Interviewer: A tyrosine on a helix of our target, a bacterial GIY-YIG domain-containing protein, lies against the third helix of an 88-residue minibinder.

The target reads: MSGFVYIMTNKLNSVLYTGSTSDIVARVKQHKEKYFPNSFTAKYNINKLVYLEFFETREEAYIREHQIKRRNRIHKIKLIELKNPMYRDLINEILQDGFDKFT

The starting binder reads: NEEERERKAQIFGRKIAAELEELQENGELNKKSLEKLIEKYKDAFEEFPELKKALFANVAAVIEENGMDDSYDEFKDVLVDMLGLEDQ

Modelled complex:
Amino acid sequence: MSGFVYIMTNKLNSVLYTGSTSDIVARVKQHKEKYFPNSFTAKYNINKLVYLEFFETREEAYIREHQIKRRNRIHKIKLIELKNPMYRDLINEILQDGFDKFT
Amino acid sequence: NEEERERKAQIFGRKIAAELEELQENGELNKKSLEKLIEKYKDAFEEFPELKKALFANVAAVIEENGMDDSYDEFKDVLVDMLGLEDQ
């Protein structure tokens, strides 16, 4: 089963939330629809997908997620800006073009 | 224009978030240092009110990531007193 590591942010690009999932479209939808309305991400509108990394296994994604969470803010910013310097919401690209750019 | 305004707000938002996280990383985040951070960016909070809710989000994130749940009420009180926003 494949996996994804992602970083989500708010409109101001000031909060960086790292996670992993087996289904990035479902996970982004959950964040945008505030499926868990009392969650931190729902409360502060942390729902813009700015980083995505694909792995052949969910376990690899989980390991990578923890590597990224242990890094400071500067390292997370470098990951994002290497491929997405404009902090565009990547979900529309995924819905239109699929995952090819991120594999 | 509107795009330039948004970019300026994002620049301040990132600066404030980075300084908050540096305070925590150095073991220096407390009520007084948070007050100093807010005062340092007082004019930015006045010009870009959206930075106020963003700082609440950043403080909440720092607390969650570092297991500082016991400190939340103290930091929340500082944010409400100085920025005038109530936590929802």

How are its mutants judged?

Designer: Each is made from, and compared with, the incumbent, the best design so far. All structures and binding changes are computed, with no measurement to confirm them.

Interviewer: In the binder's first helix, A17 rests on target S14. What does A17E do?

Designer: It is predicted to weaken binding greatly. No reliable pose emerges, perhaps because a long, charged side chain cannot fit there.

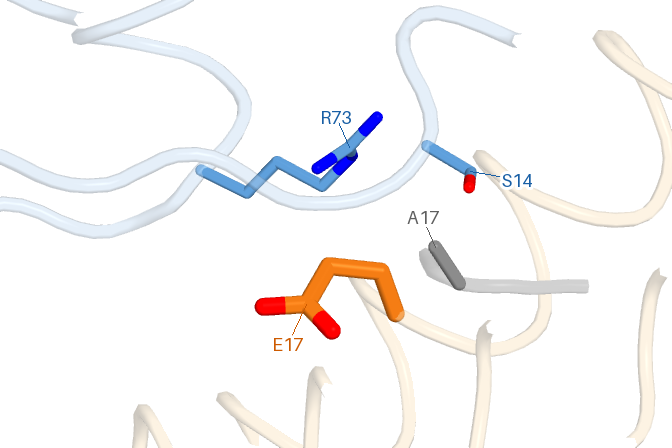
A17E near target S14 and R73, with the old side chain gray, the new one orange and target residues blue. The close-ups each come from a single predicted structure, whose polar contacts are dashed; the discussion ignores those that don't recur across predictions.

Interviewer: And A17I, at that same S14 contact?

Designer: It also comes out far behind in the prediction, with no dependable pose. Charged and nonpolar replacements both suffer, suggesting that size is the problem.

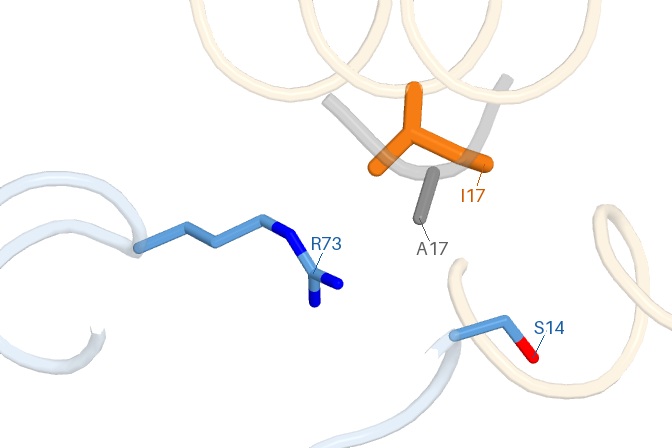
A17I beside target S14 and R73.

Interviewer: Binder R14 lies against target N13 and Y87 and forms a salt bridge with E81. What about R14I?

Designer: The modelled interaction gets weaker. The placement is uncertain, but isoleucine cannot pair with a carboxylate, a likely cost.

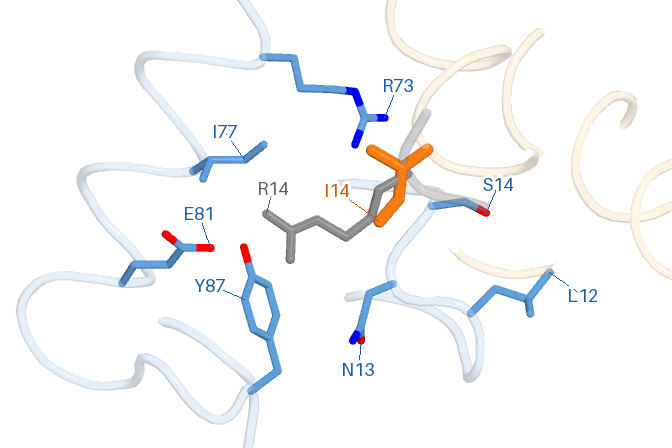
R14I with target residues including N13, E81 and Y87.

Interviewer: In the third helix, binder A60 touches target F40 and that tyrosine, Y44. How does A60I fare?

Designer: It is predicted to strengthen binding greatly and becomes the incumbent. Isoleucine meets the same rings, probably covering them more fully. Elsewhere, binder A17 shifts from target S14 to R73, and binder E21 trades its R73 salt bridge for a backbone hydrogen bond and contact with target N72.

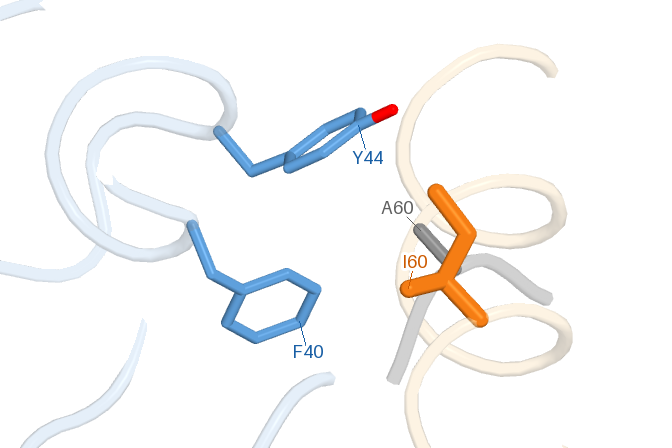
A60I against target F40 and Y44.

Interviewer: Binder E6, early in the first helix, grazes target K11. And E6W?

Designer: Predicted binding is about unchanged, so E6 stays. Tryptophan lies against target K11 and L12, but binder E50 loses its L12 contact, possibly offsetting the gain.

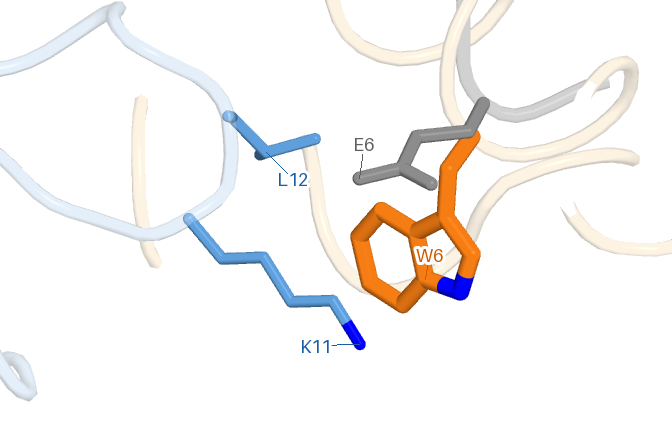
E6W beside target K11 and L12.

Interviewer: Binder N58, in the third helix, hydrogen-bonds to the backbone of target S14 and touches V15. What happens with N58Y?

Designer: It underperforms badly in silico and finds no convincing pose. Tyrosine probably cannot reproduce the short amide's hydrogen bond.

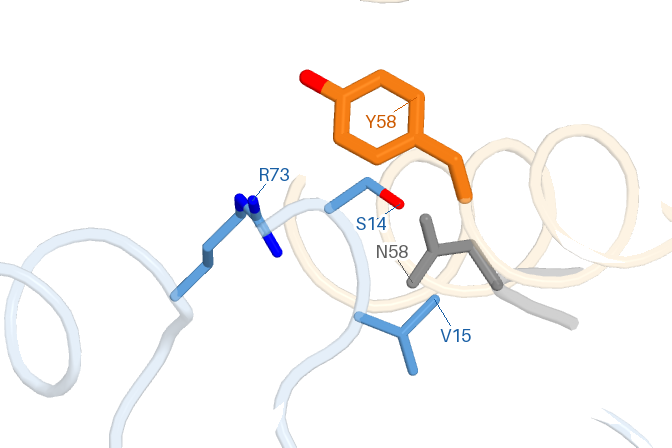
N58Y near target S14, V15 and R73.

Interviewer: A54L/N58D changes that asparagine along with binder A54, which skims target N10, L12, S14 and V15. The result?

Designer: The modelled interaction gets much weaker, and its geometry is unresolved. Aspartate lacks asparagine's side-chain hydrogen-bond donor, and leucine may crowd the target loop; either could be responsible.

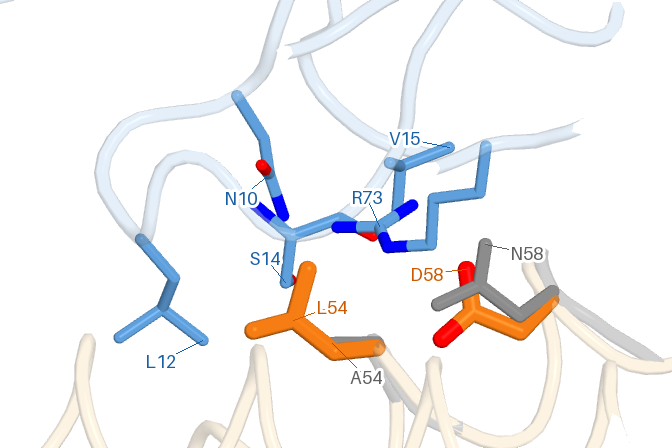
A54L/N58D laid onto the incumbent's pose, near target N10, L12, S14 and V15.

Interviewer: Further along that helix, binder E65 just reaches target K76. What about E65R?

Designer: It is predicted to impair binding severely. The new arginine sits near K76, binder R14 is now close to target R73, and binder E21 leaves target N72. Repulsion between positive charges is the likely cause.

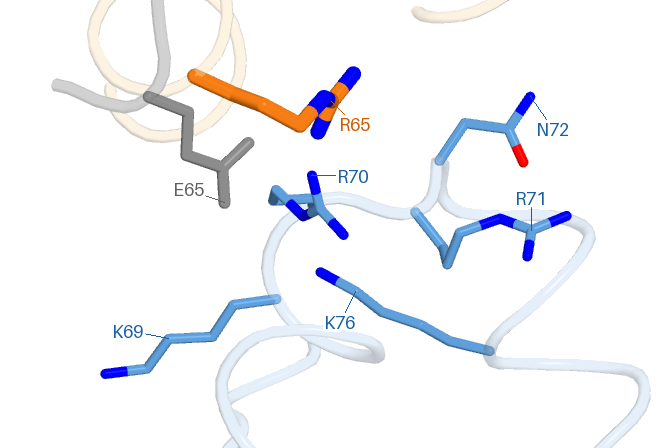
E65R with target residues including K69, R70 and K76.

Interviewer: In the first helix, binder Q10 hydrogen-bonds to the backbone of target K11 and leans on L12. How does Q10I compare?

Designer: It comes out far behind in the prediction, without a trustworthy pose. Isoleucine's side chain cannot make that bond, which probably helps position the helix.

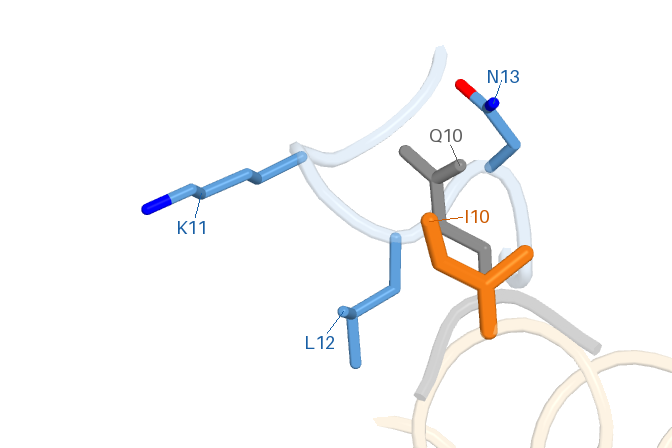
Q10I beside target K11, L12 and N13.

Interviewer: And Q10W/E50M, where the binder's third-helix E50 also touches target L12?

Designer: The pair is predicted to weaken binding sharply, leaving no clear placement. Losing glutamine's hydrogen bond could again explain it, though methionine's effect cannot be separated.

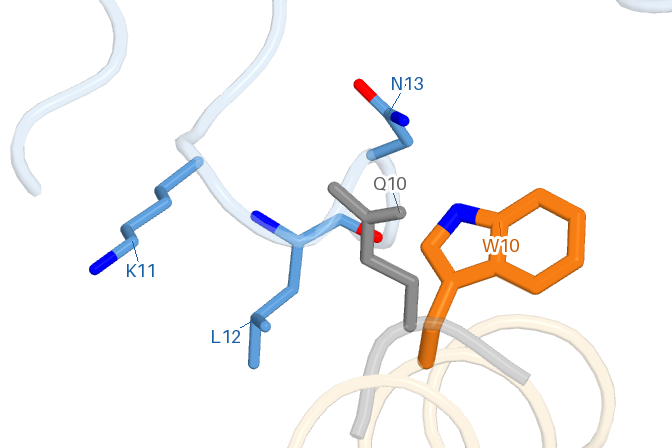
Q10W beside target K11, L12 and N13.

Interviewer: Back at the contact with target S14 and V15, what does N58T do?

Designer: It underperforms heavily in silico, and its contacts are uncertain. Threonine is polar but may be too short to reach the backbone, so both donor chemistry and geometry seem to matter.

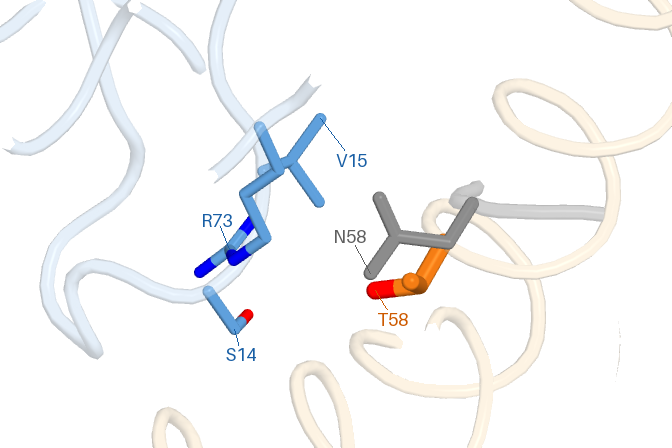
N58T near target S14, V15 and R73.

Interviewer: Binder A18, in the first helix, brushes target R73. What about A18L?

Designer: It comes out roughly level in the prediction and is not kept. Leucine contacts target R73 and I74, binder R14 reaches target I77, and binder N58 hydrogen-bonds to R73. These additions don't explain the flat result.

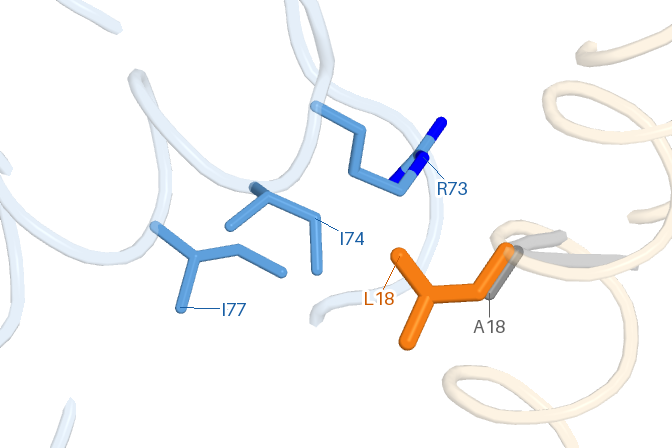
A18L with target R73, I74 and I77.

Interviewer: A54Y/N58L replaces the alanine skimming the target loop and the asparagine bonded to its S14. What follows?

Designer: The modelled interaction gets far weaker, with no settled pose. Leucine removes the hydrogen bond and tyrosine may clash, but their shares are unknown.

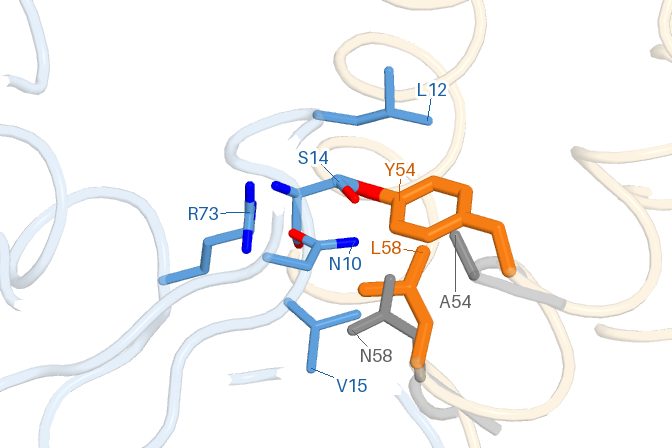
A54Y/N58L near target N10, L12, S14 and V15.

Interviewer: Binder A18 and third-helix L51 lightly touch target R73 and L12, respectively. How about A18S/L51F?

Designer: That mutant is predicted to impair binding greatly, and there are no reliable contacts to explain why. Serine might destabilize its helix, or phenylalanine might be too bulky.

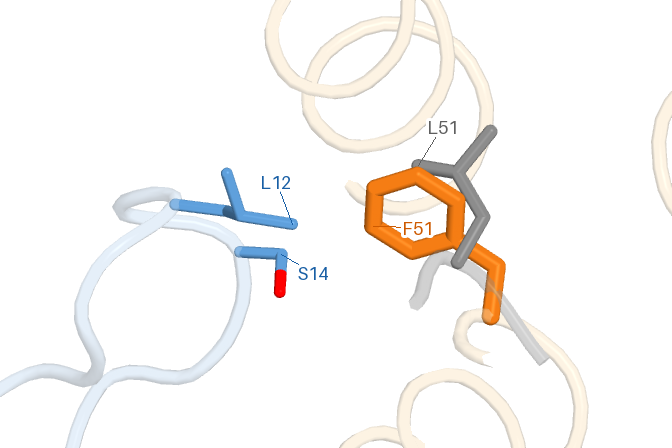
L51F beside target L12 and S14.

Interviewer: In the incumbent's third helix, A61 only grazes target F40. What does A61I do?

Designer: It outperforms the incumbent in silico and is carried forward with A60I. Isoleucine settles against F40, plausibly burying more of the ring. Binder R14 also gains a hydrogen bond to the backbone of target N13 and contact with S14, although it nears the target's positive R73.

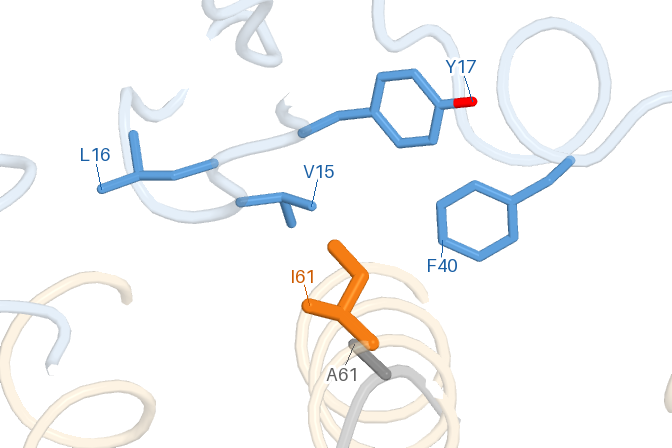
A61I with target V15, L16, Y17 and F40.

Interviewer: Binder A18 still brushes target R73, while binder E65 now touches target K69 and forms a salt bridge with K76. And A18D/E65M?

Designer: It is predicted to improve binding and becomes the incumbent. Aspartate forms a salt bridge with R73, while methionine only skims target K69 and R70. Binder L51 gains contact with target L12, and binder R14 loses its new N13 and S14 contacts. The added charge pair may explain the gain, but neither mutation appears alone, so neither can take the credit.

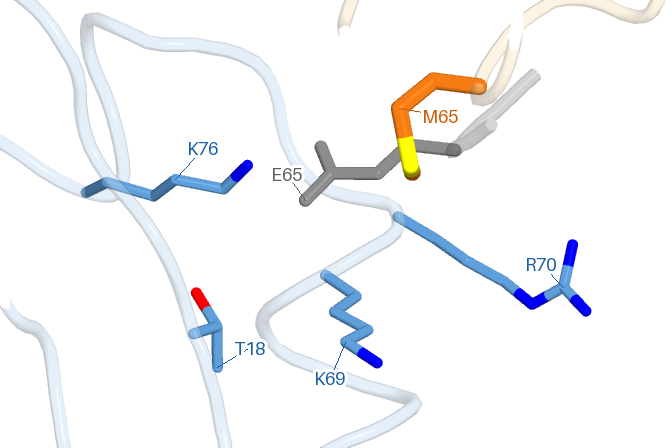
E65M near target T18, K69, R70 and K76.

Interviewer: Which design leads overall?

Designer: A18D/A60I/A61I/E65M, which comes out far ahead of the start in the prediction and has a confidently modelled interface.

Its sequence is: NEEERERKAQIFGRKIADELEELQENGELNKKSLEKLIEKYKDAFEEFPELKKALFANVIIVIEMNGMDDSYDEFKDVLVDMLGLEDQ

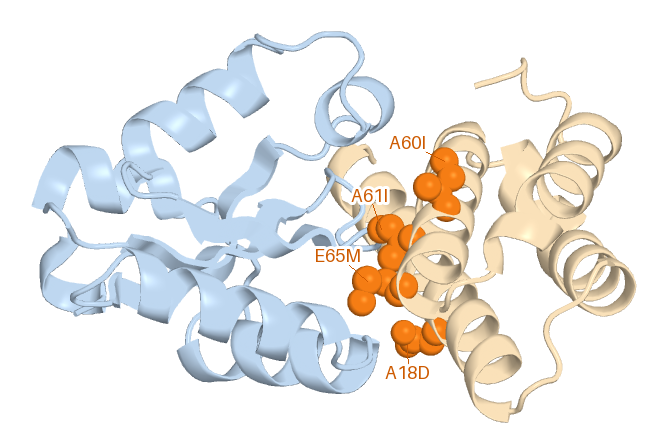
The whole final complex, with the target pale blue, the binder pale orange and side chains that differ from the start as orange spheres.

Interviewer: What does this target want from a binder?

Designer: The predictions favor hydrophobic coverage of target F40 and Y44, with isoleucine over alanine at binder position 61 and especially 60. Along the target loop from K11 to V15, they favor amides that hydrogen-bond to backbone, binder Q10 and N58. They also favor complementary charges: binder R14 against target E81 and, less certainly, binder D18 against target R73.

They argue against enlarging binder A17, replacing either amide, or putting positive charge at binder position 65 near target K76. Extra hydrophobic bulk at binder positions 6 and 18 adds contacts without any clear predicted benefit.